Fitting a nanobody to a Fis-type helix-turn-helix protein from Zetaproteobacteria

A surface that mixes greasy side chains with carboxylates poses an awkward problem: a binder must cover the nonpolar atoms without leaving nearby charges cut off from both water and a partner. This mostly helical site was such a surface. The target was a Fis-type helix-turn-helix protein from Zetaproteobacteria, or possibly one domain of it, and the binder was a nanobody. All structures and binding outcomes here were computed rather than measured.

Target sequence: MKRILVIEDQTSIREIVSDLLREFELADTVAEADSIEQARQLLADACWDAIITDMSLSDGNILDLIESMQLQGYAFPPILLMSGFLYGESELRARKTGIRHILSKPFVPSKLIDCVQLMLESGRHAK

Starting nanobody: DVQLQASGGGSVQAGGSLRLSCVASQNISDFLMMGWYRQVPGSQRERVALIVDDLILYAGSVEGRFTISRDNAKNSIYLQMNNLKPEDSAVYYCRAKLRRVYWGQGTQVTVSS

Predicted starting complex, target first:
């Protein structure tokens, strides 16, 4: 029922996030992307209830992808943005795209779980 | 290599209590998550309780009756099981995850009606 996309190029981090989502039964389907290009394909091919993404990936910045897809009319589900350093202009840019959930890296696993639970509740209330 | 040793099982009448212990061979603060699972013959193992940092998740059937806790100094997690019911009878396994999953050998809990 819940489909979550995890976008992260570091394999160990991607696996930890996916494991937490599965073990806490926050998602029925967890899909993974290790690049912006792979993320683009998965976003085009399916609907998602939430996205958990790193800001910087090996092939670019996720905000570039999000902004370009929004200009084309794509409506993103709730997004959790993970970043090692986010302030000033970068934070404003993220918030202008509608991102309301930001988690500093290195993250505390329980904080990620709390954020995802809130994101999924917010989506439910949007009806 | 990580080893987990579960103990504290036994037989008890319905309404009784038991406390399970699981001792790890390394510092339990290193694990991403730890928990208790149970299995009756012919069924899959089911999650009973899970702990990640300060966050705890219980199966609905045990919530309010079971309490998971940890003691980092003793490299142990515990499961306090109160108001036991015959349907709680199972082999209880502790589980820890770092990069891979580790299981304890199990401890039998039998609840008589």
């Amino acid at each position: 029922m819940k489909r979550i996309l995890v976008i992260e190029d570091q394999t160990s981090i991607r696996e930890i996030v996916s494991d937490l989502l599965r073990e806490f039964e926050l998602a029925d389907t967890v899909a993974e992307a290790d690049s912006i290009e792979q993320a683009r394909q998965l976003l085009a091919d399916a609907c998602w209830d939430a996205i958990i993404t790193d800001m910087s990936l090996s092939d670019g910045n996720i905000l570039d992808l999000i902004e370009s897809m929004q200009l084309q009319g794509y409506a993103f589900p709730p997004i959790l943005l993970m970043s090692g350093f986010l302030y000033g202009e970068s934070e404003l840019r993220a918030r202008k795209t509608g991102i309301r959930h930001i988690l500093s890296k290195p993250f505390v696993p329980s904080k990620l779980i709390d954020c995802v639970q809130l994101m999924l509740e917010s989506g439910r209330h949007a009806k | 290599d990580v080893q987990l040793q579960a103990s504290g099982g036994g037989s008890v009448q319905a309404g009784g209590s038991l406390r399970l212990s699981c001792v790890a061979s390394q510092n339990i603060s290193d694990f991403l998550m730890m928990g208790w699972y149970r299995q009756v013959p012919g069924s899959q193992r089911e999650r009973v309780a899970l702990i990640v940092d300060d966050l705890i998740l219980y199966a609905g059937s045990v919530e309010g009756r079971f309490t998971i806790s940890r003691d980092n100094a003793k490299n142990s997690i515990y499961l306090q099981m109160n108001n036991l019911k015959p349907e709680d009878s199972a082999v209880y396994y502790c589980r820890a995850k770092l990069r891979r999953v580790y299981w304890g050998q199990g401890t039998q809990v039998t609840v008589s009606s």

Numbering runs sequentially along each chain, not by an antibody convention. The target offered nonpolar I16, L20, F24, P109 and I113 beside acidic D19, E23, E25 and D114. The nanobody approached with L32 and M33 in CDR1, residues 50 to 57 in CDR2, R95 and K97 in CDR3, and framework residues Y37 and R47. Each candidate was made from the current lead, initially this starting design.

Judged against the starting design, M33S conferred diminished predicted binding. The CDR1 methionine had lain against the target's D19, L20 and E23, whereas the serine variant could not be placed with confidence. Serine was probably too short and polar to cover that stretch of helix, and M33 stayed.

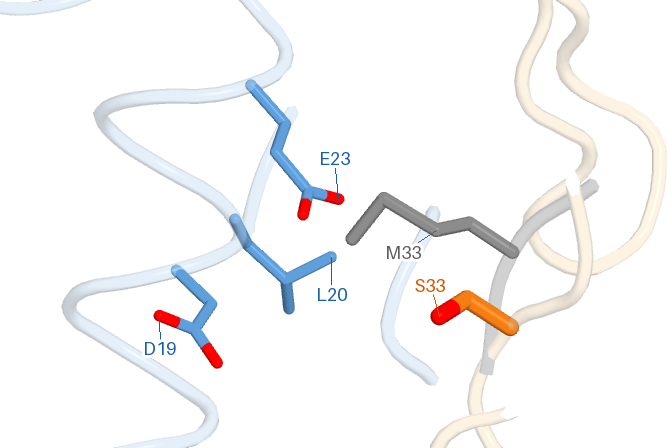
M33S beside target D19, L20 and E23, with the old side chain gray, the new one orange and target residues blue. Dashes in these pictures mark polar contacts in a single prediction; the text follows the consensus of the predictions, so the two can differ.

Predicted binding after V52A was worse than that of the current lead. This CDR2 valine had rested on the target's L20 and F24. No reliable model emerged for alanine, but removing two methyl groups plausibly loosened the nonpolar packing. Valine was retained.

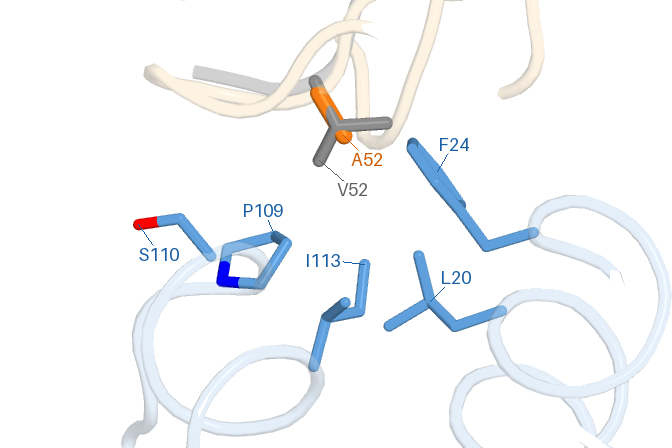
V52A with target L20, F24, P109, S110 and I113.

Modelled binding by the K97L variant far surpassed that of the current lead. The CDR3 lysine had formed a salt bridge with target D19; leucine gave that up but touched I16 and L20 as well as D19. The binder's R95 switched its salt bridge from E23 to D19, V52 traded L20 for S110, and L57 reached E25. Added nonpolar contact, with D19 still paired, may explain the gain. This candidate became the lead.

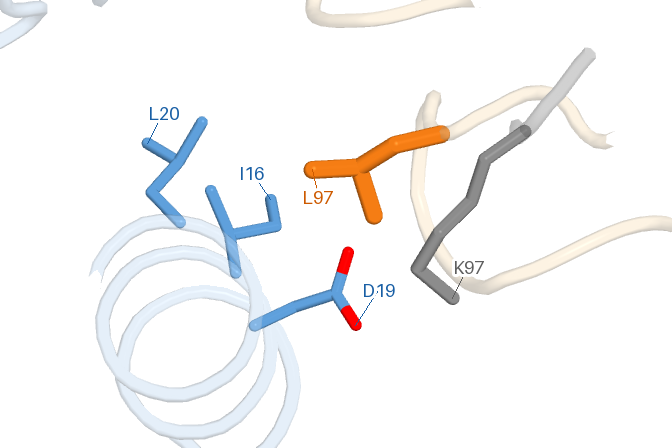
K97L with target I16, D19 and L20.

The L55K candidate was predicted to be a better binder. Lysine preserved this CDR2 position's packing against target F24, S110 and I113 and added a salt bridge to D114. Its methylene groups apparently stood in for leucine while its charged tip reached the acid beyond. K55 was carried forward.

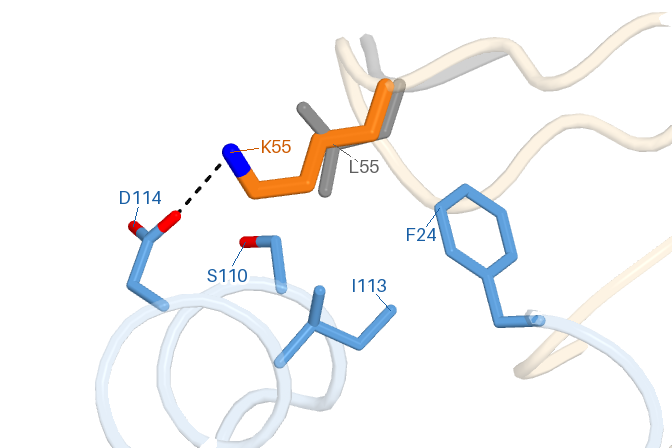
L55K with target F24, S110, I113 and D114.

With L50K, expected affinity fell far below the current lead's. The CDR2 leucine had sat against target E23 and F24, and the lysine variant yielded no trustworthy arrangement. A nearby acid was evidently not enough; perhaps the long, charged side chain could not fit between the proteins. The mutation was dropped.

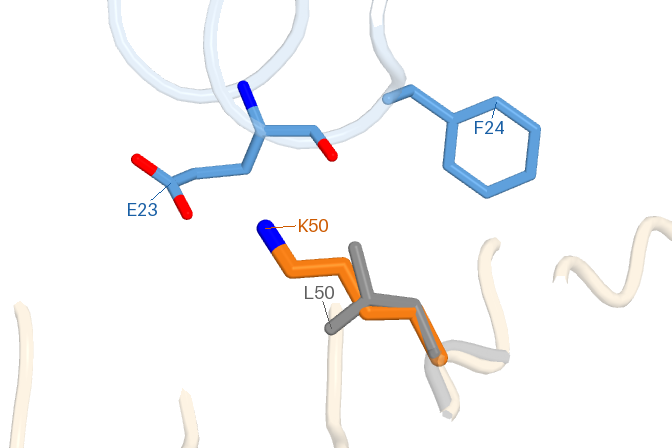
L50K, laid onto the earlier design's pose, with target E23 and F24.

Against the current lead, L97R conferred improved predicted binding. Arginine gave up leucine's contacts with target I16 and L20 and restored a salt bridge to D19. The original lysine had made that bridge too, yet fared worse than leucine, so charge alone was no explanation. Arginine's broad guanidinium group may have paired and packed better, although the contacts did not settle this. R97 joined the lead.

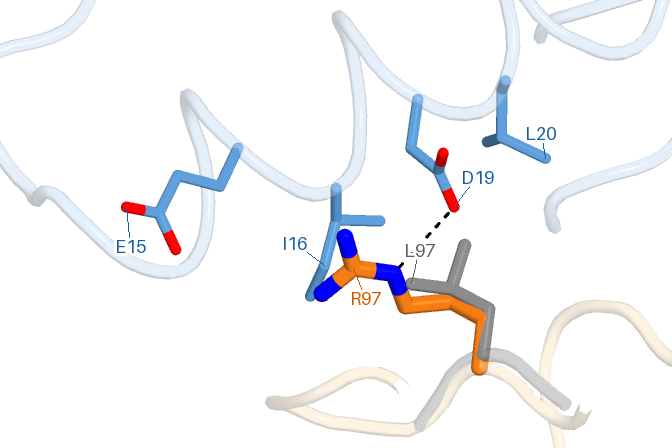
L97R with target E15, I16, D19 and L20.

Computed binding after I56F/R95S was far worse than that of the current lead. In CDR2, I56 had only grazed target F24, while R95 in CDR3 had bridged to D19 and leaned on E23. Neither replacement held a steady contact. The binder's M33 also lost D19 and E23, and L50 lost F24, though R99 reached S12. Losing the arginine was the likelier cause, but the mutations were not tested separately. Both were discarded.

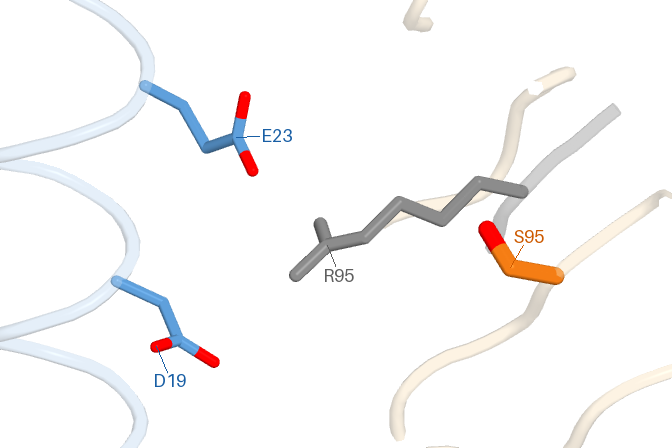
R95S with target D19 and E23.

Predicted binding by the L32V/L50N variant surpassed that of the current lead. In CDR1, valine kept contact with target I16 and P109 and added L20. In CDR2, asparagine stayed against F24 and formed a hydrogen bond to the backbone of E23, something leucine's side chain cannot do. The binder's M33 also gained F24, and R99 gained S12. The smaller residues may have let the surfaces settle together, but neither could be credited alone. Both entered the lead.

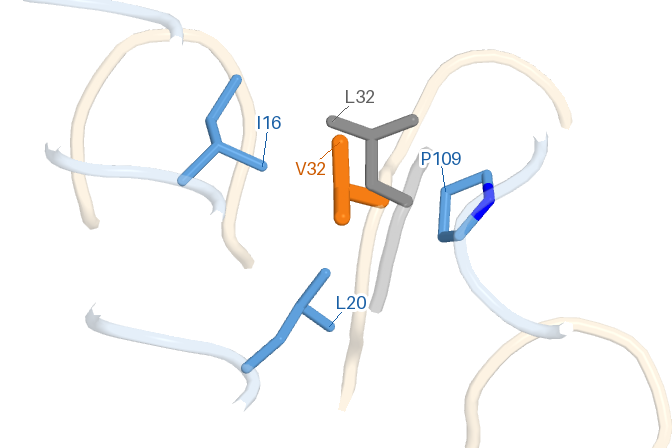
L32V with target I16, L20 and P109.

The V52H candidate was predicted to be a much worse binder. Valine by then touched target L20, F24, P109, S110 and I113; histidine retained only P109 and S110. The neighboring binder residue D53 lost its hydrogen bonds and packing with S110, and a new hydrogen bond from N50 to E23 did not compensate. Together with the alanine result, this suggested a snug nonpolar hollow suited to valine, which stayed.

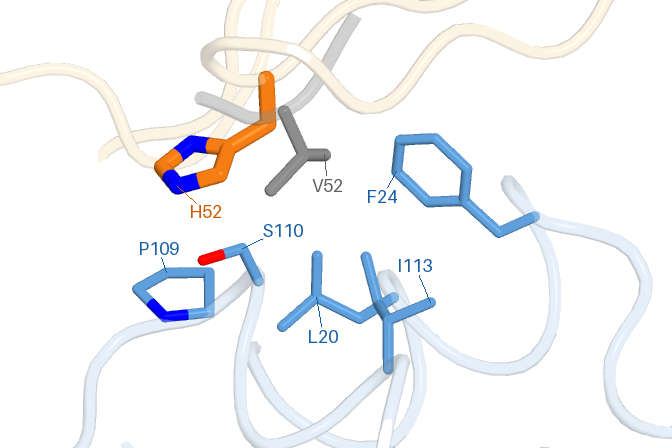
V52H with target L20, F24, P109, S110 and I113.

R97Y sharply lowered expected affinity relative to the current lead. Tyrosine touched target I16 and D19 but could not form the salt bridge, and binder R99 lost S12. Since leucine had done well without a charge, the ring's bulk and rigidity probably contributed too. Arginine remained.

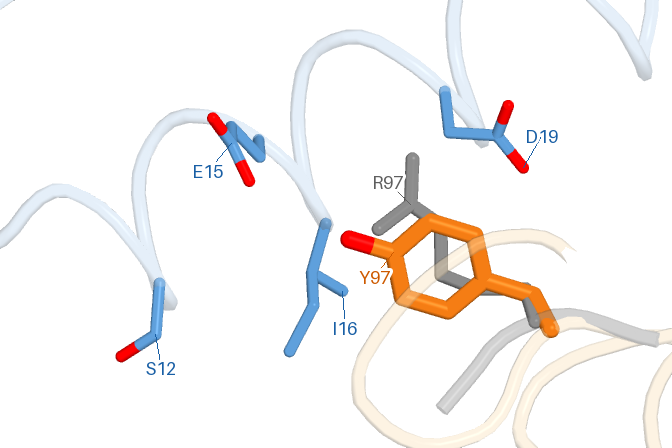
R97Y with target S12, E15, I16 and D19.

Judged against the current lead, V101L conferred essentially no change in predicted binding. Both side chains merely brushed target D19, so this CDR3 position seemed too peripheral for an extra carbon to matter. The lead kept valine.

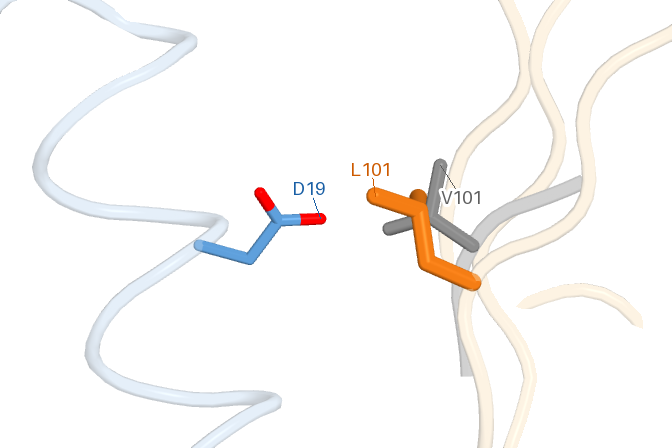
V101L with target D19.

Modelled binding after R99Q was on par with that of the current lead. Glutamine rested against target S12 just as the CDR3 arginine had. With no salt bridge to lose, the charge here appeared dispensable, and the lead was unchanged.

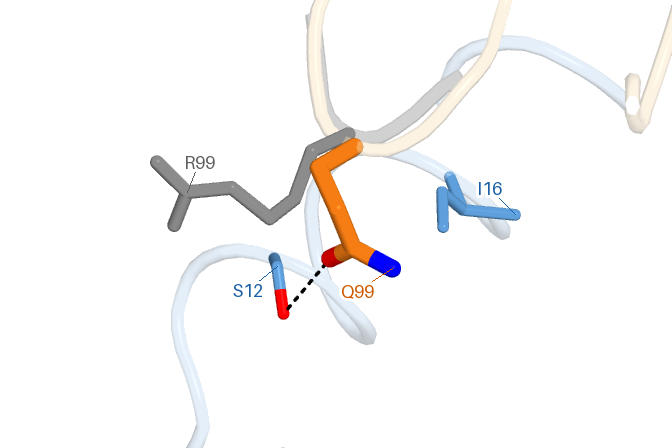
R99Q with target S12 and I16.

Computed binding by the N50Y variant trailed the current lead's by a wide margin. Tyrosine touched target E23 but lost both the backbone hydrogen bond and the contact with F24. Considered alongside lysine, this suggested that position 50 had room only for compact residues such as leucine or asparagine. N50 was kept.

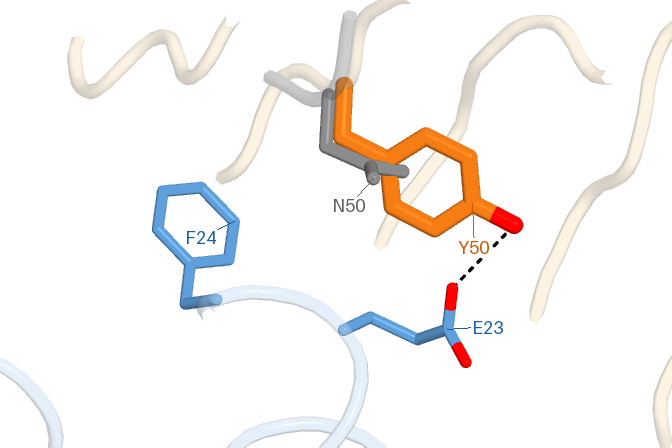
N50Y with target E23 and F24.

I56L was predicted to be a neutral change. Like isoleucine, leucine scarcely reached target F24, and exchanging isomers at the fringe of the interface presumably altered little. I56 stayed.

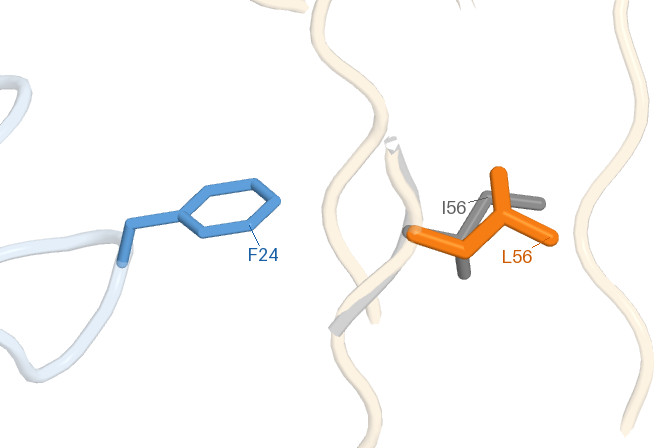
I56L with target F24.

With L57W/R97I, expected affinity dropped far below the current lead's. Tryptophan kept the CDR2 leucine's contacts with target F24 and E25 and added a hydrogen bond to E25, while isoleucine touched D19 without a salt bridge. The binder's R47 exchanged its E23 salt bridge for hydrogen bonds to the backbone of R22 and E23, V52 lost L20, and R99 lost S12. Either mutation could have unsettled the fit, and neither was kept.

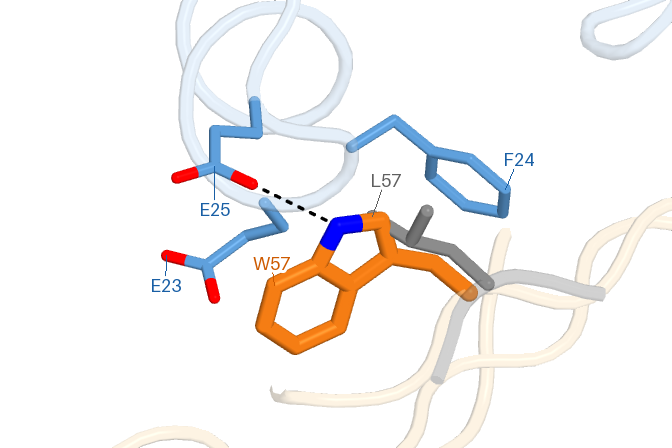
L57W with target E23, F24 and E25.

Against the current lead, V32I conferred no appreciable change in predicted binding. Isoleucine met the same target residues as valine, I16, L20 and P109, although binder R99 lost S12. The patch apparently accepted either branched side chain, and valine remained.

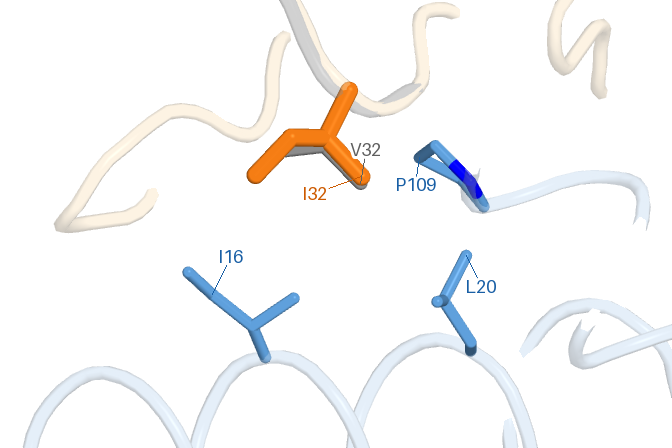
V32I with target I16, L20 and P109.

The best design overall was therefore L32V/L50N/L55K/K97R relative to the start. It had a confidently modelled interface and was predicted to bind far better than the starting nanobody.

Final nanobody: DVQLQASGGGSVQAGGSLRLSCVASQNISDFVMMGWYRQVPGSQRERVANIVDDKILYAGSVEGRFTISRDNAKNSIYLQMNNLKPEDSAVYYCRARLRRVYWGQGTQVTVSS

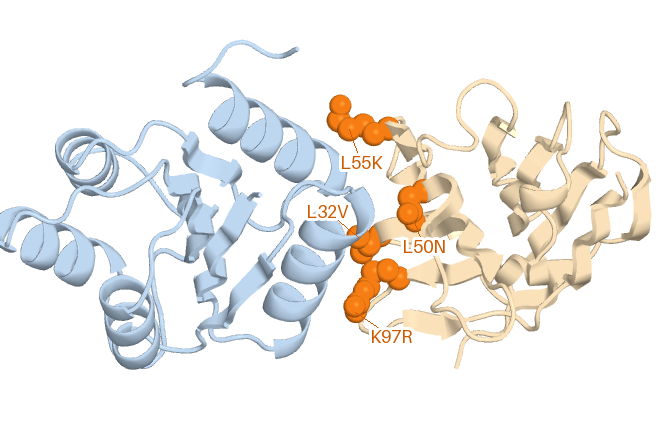
The final complex, with the target pale blue, the binder pale orange and side chains that differ from the start as orange spheres.

For this target, the predictions favored closely fitted nonpolar side chains ringed by partners for the acids. The target's I16, L20, F24, P109 and I113 were best covered by binder valine or isoleucine at 32, methionine at 33 and valine at 52. Position 50 favored a compact residue, with asparagine, introduced alongside V32, reaching the backbone of E23.

Around that center, the favored designs placed arginines at binder positions 95 and 97 against target D19, and lysine at 55 against D114. Leucine was a workable but lesser choice at 97. Binder Y37 and R47 engaged E23, R47 also paired with E25, and D53 hydrogen-bonded to S110, although these binder residues were never varied. Positions 56, 99 and 101 tolerated conservative or similarly polar replacements without predicted gain.

The predictions argued against shrinking binder residues 33 or 52, putting lysine at 50, or introducing the rings tried at 50, 52 and 97. Replacing R95 or enlarging L57 also looked risky, though each was tested only with another mutation. Positive charge was favored where it could reach an acid without disturbing the packing beside it.